User: The target is a bacterial fibronectin type III domain-containing protein: MTRLNLITLAAMANAPAPPKGVTIEGAVTPNTTLKWQAQSGAAAYRVWWRSTTAPQWQHSRWVAADAMPANQLTLSNIVIDDWFFGVSAVSADGYESPVVFPGDPGSF
The starting binder is this nanobody: QVQLVESGGALVQPGGSLRLSCAASGFTVRDNNMRWYRQAPGKEREWVAGMAKGDGRTSYEDSVKGRFTISRDDARNTVYLQMNSLKPEDTAVYYCNVSDGSSYWGQGTQVTVSS

Predicted starting complex, target first:
Amino acid sequence: MTRLNLITLAAMANAPAPPKGVTIEGAVTPNTTLKWQAQSGAAAYRVWWRSTTAPQWQHSRWVAADAMPANQLTLSNIVIDDWFFGVSAVSADGYESPVVFPGDPGSF
Amino acid sequence: QVQLVESGGALVQPGGSLRLSCAASGFTVRDNNMRWYRQAPGKEREWVAGMAKGDGRTSYEDSVKGRFTISRDDARNTVYLQMNSLKPEDTAVYYCNVSDGSSYWGQGTQVTVSS
Repeated sequence: MTRLNLITLAAMANAPAPPKGVTIEGAVTPNTTLKWQAQSGAAAYRVWWRSTTAPQWQHSRWVAADAMPANQLTLSNIVIDDWFFGVSAVSADGYESPVVFPGDPGSF
Repeated sequence: QVQLVESGGALVQPGGSLRLSCAASGFTVRDNNMRWYRQAPGKEREWVAGMAKGDGRTSYEDSVKGRFTISRDDARNTVYLQMNSLKPEDTAVYYCNVSDGSSYWGQGTQVTVSS
């Protein structure tokens, strides 16, 4: 009981750290590409987007940690200027990090 | 009020050249990503070229690379599309675009490439 509770609490408390190095590009195309650094403990990532006028995330797409190309997603016909974007990491047990907003587009 | 006015479309023979202009008002072209699209009869509108705000990085759809050049004149608040080596498949209405939460379009300018 005590050992199982400690392992369960540790697993629940240990969602992956938020993704680092989140970058975005789409200034010159009709598409938006997000890239991030691989995050220890992540089995998947979620890419989120919402209209610039929406108060909450509207859409998401799952990206497996082993998907190719690694640690990126291109959203076709999602014009970068009309949306806000973010990325979160998800553990194998389903614990999700906070959503991180992208940094400078030139870090690709 | 955001406005975009395209001009310069014409009938031209294959191999010819045209320069399209997009006069912008209600916003500063240099501070916005600017894009050109085109729509041929019976087809979906397609992206052609883009220019990033600030540094002016450019990108082109594969079928126009090496033939088309997007540029801007910040003093005139105007975007251009120089089109060289024109082909019949370039026949379309050409649209200038800016997006900032909403997409804004001009009325378009007709380019016809025909013998």
Where do they meet?

Advisor: The site combines a target loop running from Gly26 to Pro30 with Val79 and a helical stretch, Ile80 to Asp82, and Thr52 lies nearby. The binder's CDR1 spans the loop and Asp81, CDR2 and framework Trp47 face the loop, and CDR3 meets the aspartates. Numbering is sequential along each chain, not an antibody scheme. All structures and binding effects here are computed predictions, not experimental measurements. Each trial is compared with the parent, the best design so far.

User: What happens when the binder's serine 99, in CDR3, goes to leucine?

Advisor: This is predicted to diminish binding sharply. Ser99 only grazes the target's Val79, Asp81 and Asp82, and with leucine no reliable complex emerges. A larger side chain probably lacks room beside the aspartates.

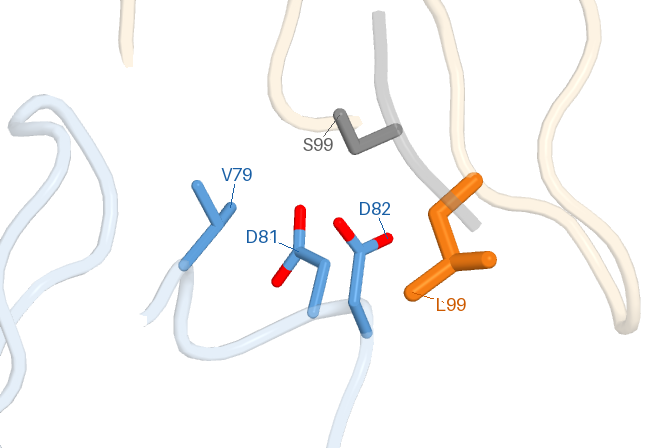
Serine 99 to leucine near the target's Val79, Asp81 and Asp82, with the old side chain gray, the new one orange and target residues blue. Throughout, dashed lines are the polar contacts of just the one model drawn; the text counts only contacts that most of the models share.

User: What about serine 59 to asparagine, in CDR2?

Advisor: Predicted affinity is higher, and this design becomes the parent. Both residues rest against the target's Val28, while the binder's Arg35 loses its hydrogen bond to the Ala27 backbone and its packing on Thr29. These contacts do not explain the gain.

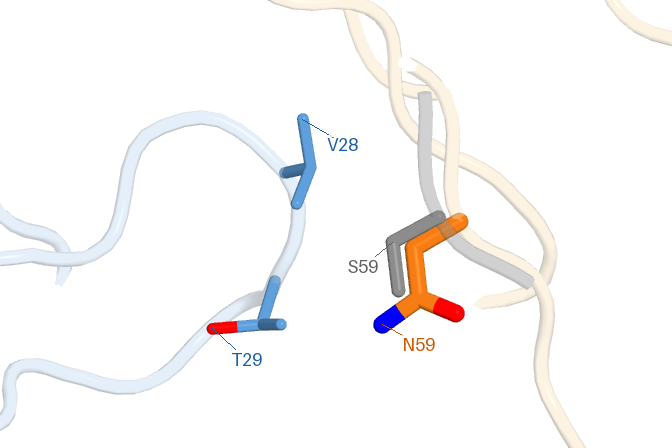
Serine 59 to asparagine, with the target's Val28 and Thr29.

User: And serine 103 to arginine, in CDR3?

Advisor: The variant is predicted to bind worse. Serine's hydrogen bond to the target's Asp82 gives way to packing and a salt bridge, but the neighboring binder residue Ser102 loses its backbone hydrogen bond to that aspartate. Pairing the charges may not repay disturbing the loop, so Ser103 stays.

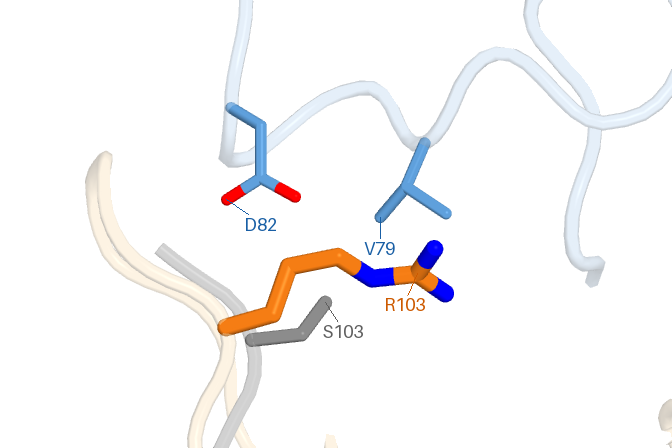
Serine 103 to arginine, with the target's Val79 and Asp82.

User: How does serine 102 to threonine fare next door?

Advisor: It is predicted to be harmless, without a gain, and the parent is unchanged. Either residue hydrogen-bonds to the target's Asp82 through its backbone, so the extra methyl group plausibly matters little.

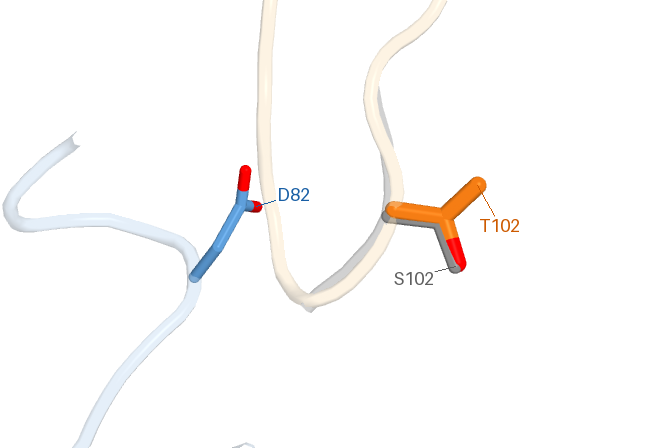
Serine 102 to threonine beside the target's Asp82.

User: What does threonine 58 to isoleucine do in CDR2?

Advisor: Predicted affinity is about the same, and the substitution is not kept. Both side chains merely brush the target's Val28, which may leave little for a more hydrophobic residue to exploit. The binder's Ser99 gains a hydrogen bond to Asp82, with no evident benefit.

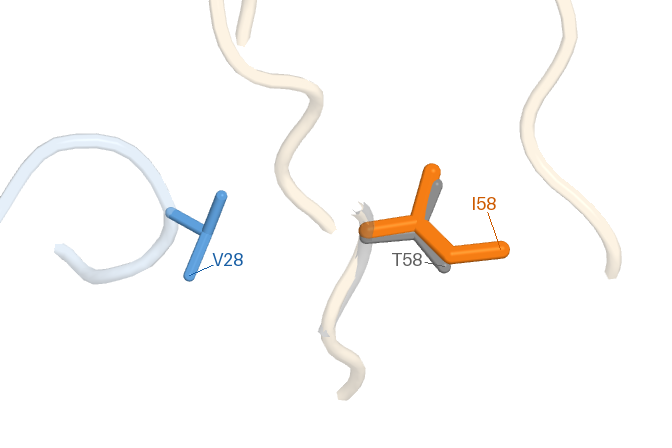
Threonine 58 to isoleucine near the target's Val28.

User: And glycine 50 to leucine, also in CDR2?

Advisor: The predicted effect is strongly negative. Gly50 makes only slight contact with the target's Val28, and the leucine variant cannot be placed with confidence. Having no side chain may be what lets the target loop approach.

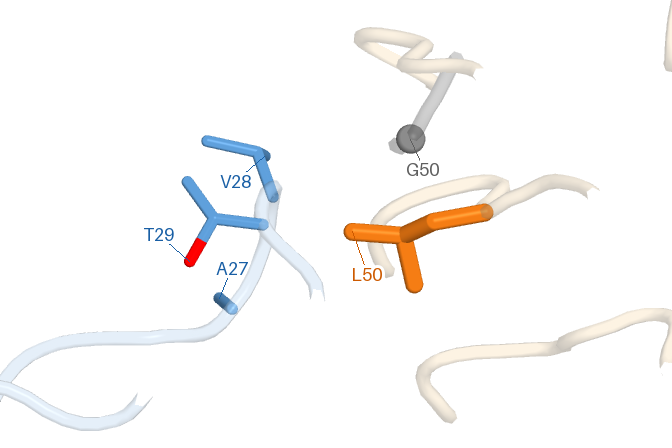
Glycine 50 to leucine, with the target's Ala27, Val28 and Thr29.

User: What comes of alanine 52 to valine, in the same loop?

Advisor: It is predicted to bind much worse. Ala52 lightly touches the target's Ala27 and Val28, whereas valine yields no dependable binding arrangement. The space seems to suit nothing much larger than a methyl group.

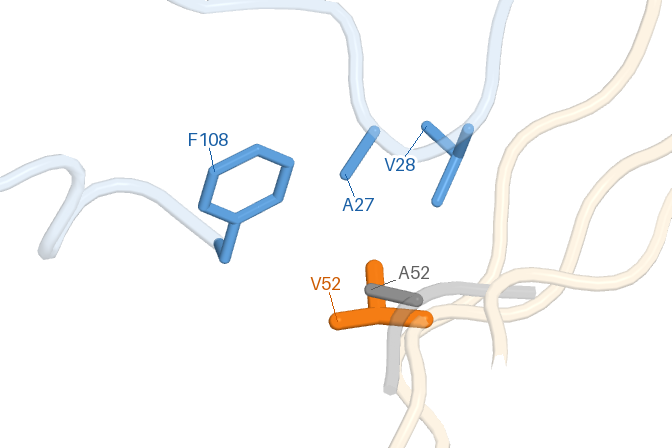
Alanine 52 to valine, with the target's Ala27, Val28 and Phe108.

User: What about glycine 101 to methionine, in CDR3?

Advisor: This is predicted to be very harmful. Gly101 uses its backbone to hydrogen-bond with the target's Asp81 backbone and with Asp82. Methionine packs against the target's Thr52 instead, losing those bonds, and the binder's Ser102 also lets go of Asp82. Glycine's small size and flexibility likely suit this close approach.

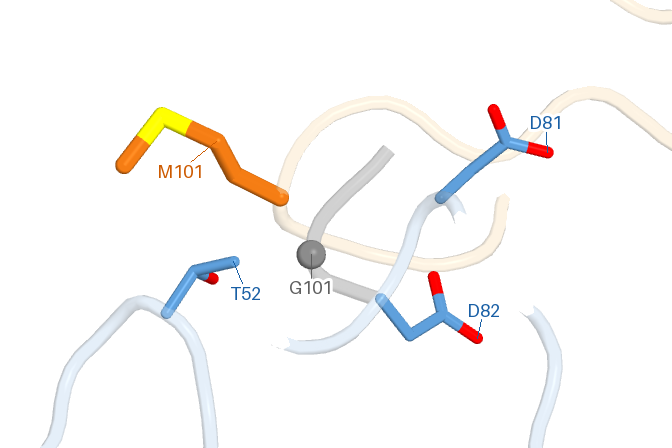
Methionine replacing glycine 101, with the target's Thr52, Asp81 and Asp82.

User: How does glycine 50 to aspartate compare?

Advisor: Predicted affinity is far lower. Glycine's light touch on the target's Val28 gives way to no credible pose. Since a charged residue fares as poorly as a hydrophobic one, lack of space is the simplest inference.

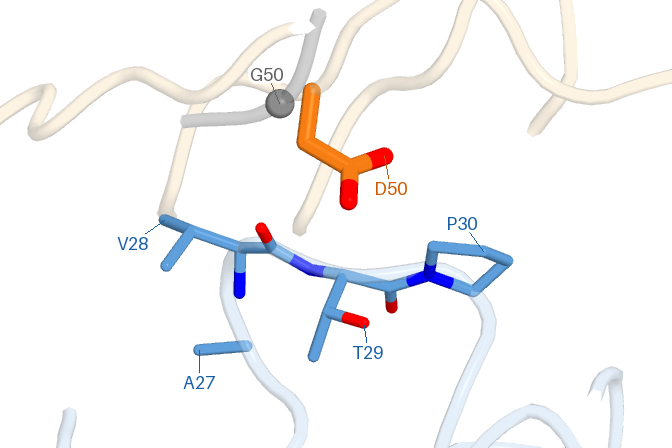
Glycine 50 to aspartate beside the target's Ala27 to Pro30.

User: And serine 103 to proline?

Advisor: This is predicted to boost binding, and Pro103 joins Asn59 in the parent. Proline gives up serine's hydrogen bond and just skims the target's Asp82, while the binder's Ser99 gains a hydrogen bond to it. That bond also appears with Ile58, to no benefit, so it is an incomplete explanation. Proline's ring may steady CDR3, and together with the arginine result, this suggests loop shape matters more here than direct contact.

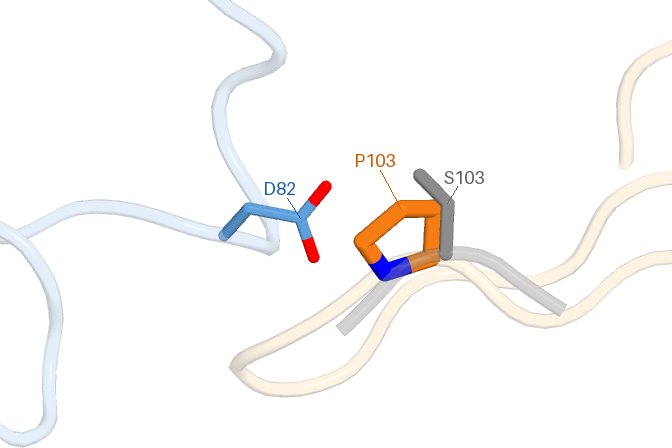
Serine 103 to proline near the target's Asp82.

User: What does arginine 35 to threonine do in CDR1?

Advisor: It is predicted to diminish binding greatly. Arg35 hydrogen-bonds to the backbone of the target's Gly26 and Thr29 and forms a salt bridge with Asp81, linking both parts of the site. Threonine leaves no trustworthy complex, probably because it lacks the reach and charge.

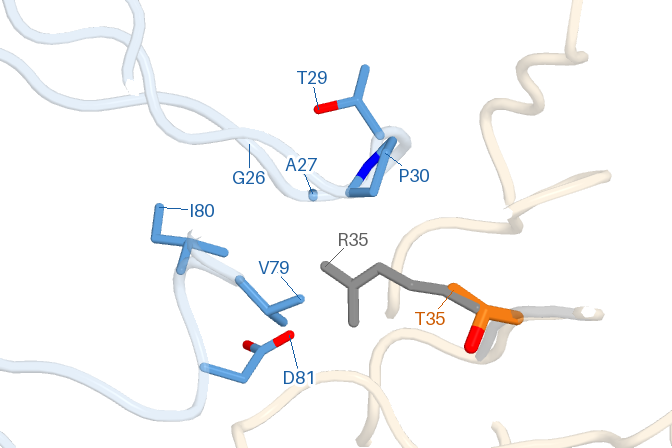
Arginine 35 to threonine, laid onto the parent's pose, with target residues including Gly26, Thr29 and Asp81.

User: What about serine 102 to threonine, now that Pro103 is beside it?

Advisor: Again the predicted effect is neutral, and serine stays. The backbone hydrogen bond to the target's Asp82 persists with either side chain.

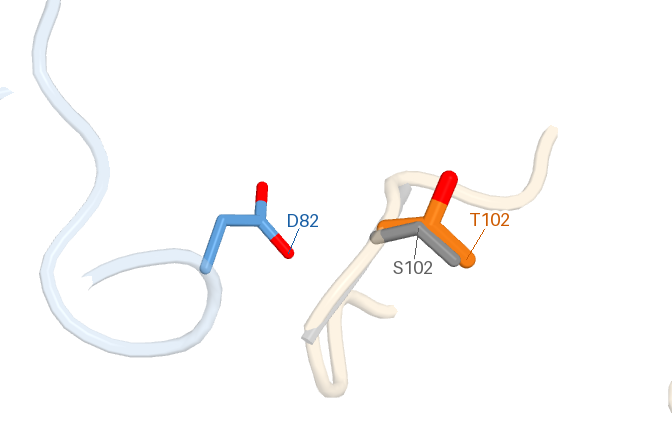
Threonine in place of serine 102, with the target's Asp82.

User: And asparagine 59 to phenylalanine?

Advisor: The variant is predicted to bind far worse. Phenylalanine lies against the target's Val28, as asparagine does. The binder's Arg35 and Trp47 now pack there too, and Trp47 hydrogen-bonds to its backbone. The added contacts do not account for the drop, though they may signal a bulky ring shifting the target loop.

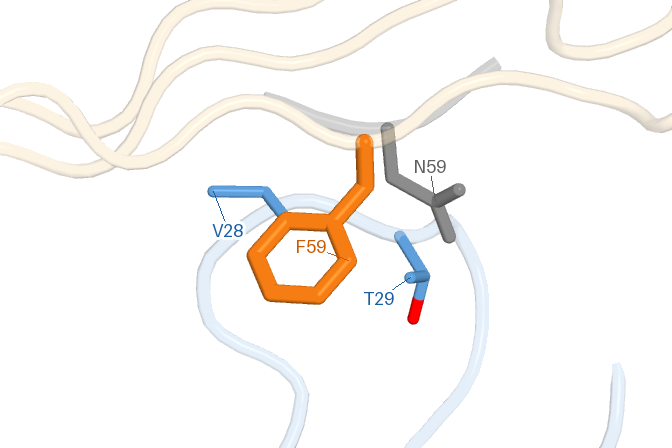
Asparagine 59 to phenylalanine, with the target's Val28 and Thr29.

User: How does glycine 101 to histidine fare?

Advisor: Its predicted effect is heavily negative. Histidine keeps glycine's backbone bonds to the target's Asp81 and Asp82, and adds packing and a hydrogen bond with Thr52. Lost bonds therefore cannot explain both this and the methionine result. The loop may need a backbone shape that only glycine adopts comfortably.

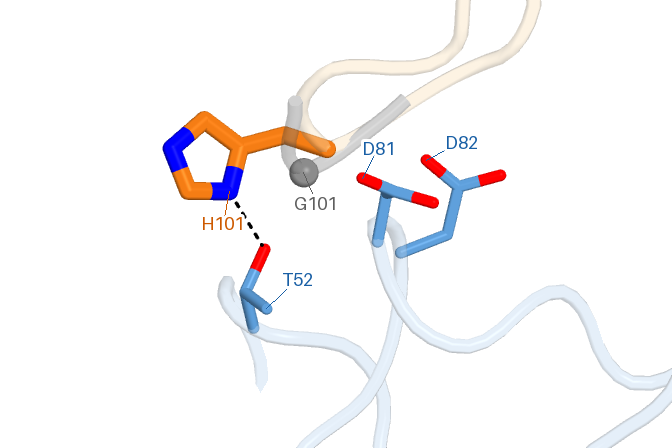
Glycine 101 to histidine, with the target's Thr52, Asp81 and Asp82.

User: What happens with arginine 35 to histidine?

Advisor: Predicted affinity falls steeply. No convincing pose replaces the one in which arginine holds the target's Gly26, Thr29 and Asp81. Histidine can donate hydrogen bonds, but it is shorter and mostly uncharged at neutral pH, so it likely shares threonine's shortcomings.

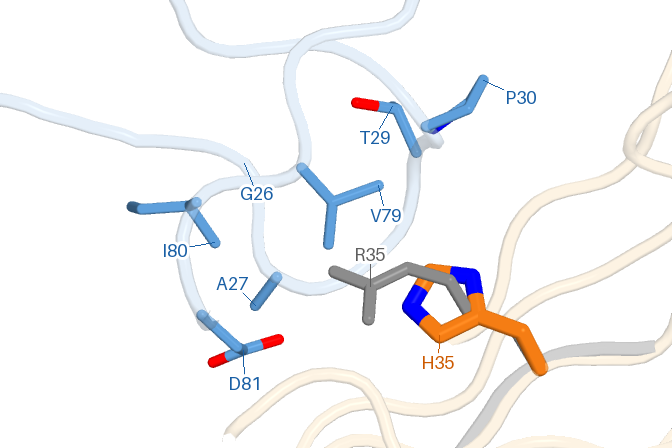
Arginine 35 to histidine, overlaid on the parent's pose, with target residues including Gly26, Thr29 and Asp81.

User: And alanine 52 to tyrosine?

Advisor: This substitution is predicted to be severely harmful. Where alanine only grazes the target's Ala27 and Val28, tyrosine presses on both and reaches Phe108. The binder's Asn33 shifts its packing from Ala27 to Val28, and Trp47 gains packing and a hydrogen bond on Val28. Meanwhile, Asn59 leaves Val28 and Arg35 loses its bond to Gly26. As with valine, added bulk seems to upset the fit of the target loop.

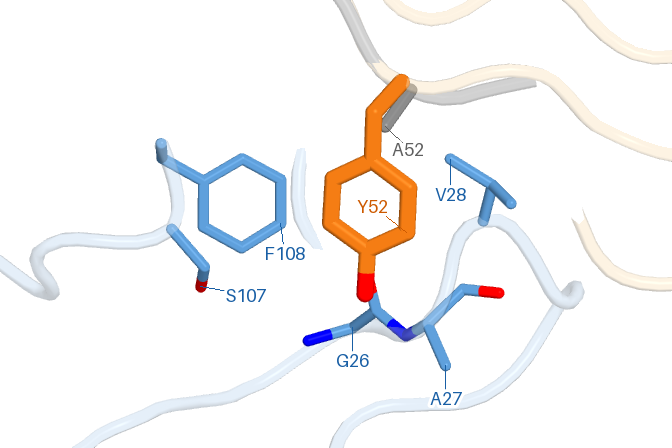
Alanine 52 to tyrosine, with target residues including Ala27, Val28 and Phe108.

User: What about serine 99 to arginine?

Advisor: It is predicted to bind much worse. The parent's Ser99 hydrogen-bonds to the target's Asp82, while arginine gives no well-defined complex despite its complementary charge. Taken with leucine, this points to a position too cramped for large side chains.

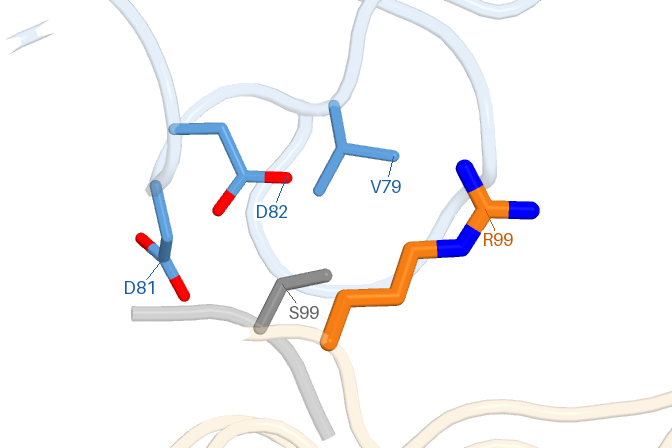
Serine 99 to arginine, with the target's Val79, Asp81 and Asp82.

User: Which design is best overall?

Advisor: The one carrying serine 59 to asparagine and serine 103 to proline. It is predicted to bind far better than the starting nanobody, with moderate confidence in the modelled interface.
Its sequence is: QVQLVESGGALVQPGGSLRLSCAASGFTVRDNNMRWYRQAPGKEREWVAGMAKGDGRTNYEDSVKGRFTISRDDARNTVYLQMNSLKPEDTAVYYCNVSDGSPYWGQGTQVTVSS

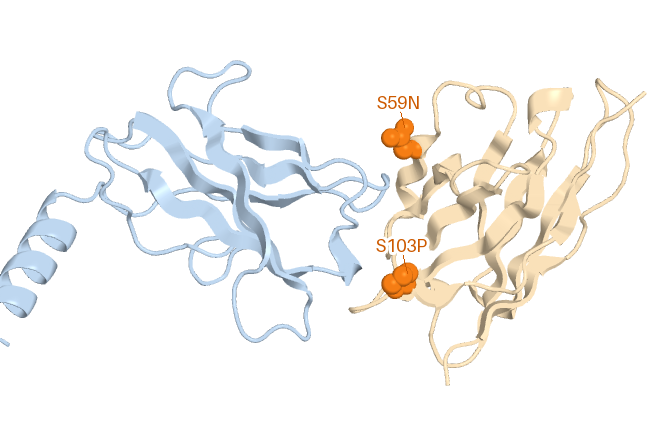
The whole final complex, with the target pale blue, the binder pale orange and the side chains that differ from the start as orange spheres.

User: What does this target want from a binder?

Advisor: The predictions favor a long, positively charged arginine at binder position 35, joining the target's Gly26 and Thr29 backbone to Asp81. Binder Asn33 contacts Ala27 and Asp81, and Trp47 covers Thr29 and Pro30, though neither is varied here. Facing the target loop, the preference is for glycine at 50, alanine at 52 and a modest polar asparagine at 59, while 58 tolerates isoleucine.

In CDR3, the binder's Ser99 and the backbone of Asp100, Gly101 and Ser102 hold the target's Asp82, with Gly101 also bonding to Asp81. The predictions favor a small serine at 99, glycine at 101, serine or threonine at 102 and proline at 103. They argue against replacing Arg35, adding bulk at 50, 52, 99 or 101, placing an aromatic ring at 59, or putting arginine at 99 or 103 simply because the target is acidic there.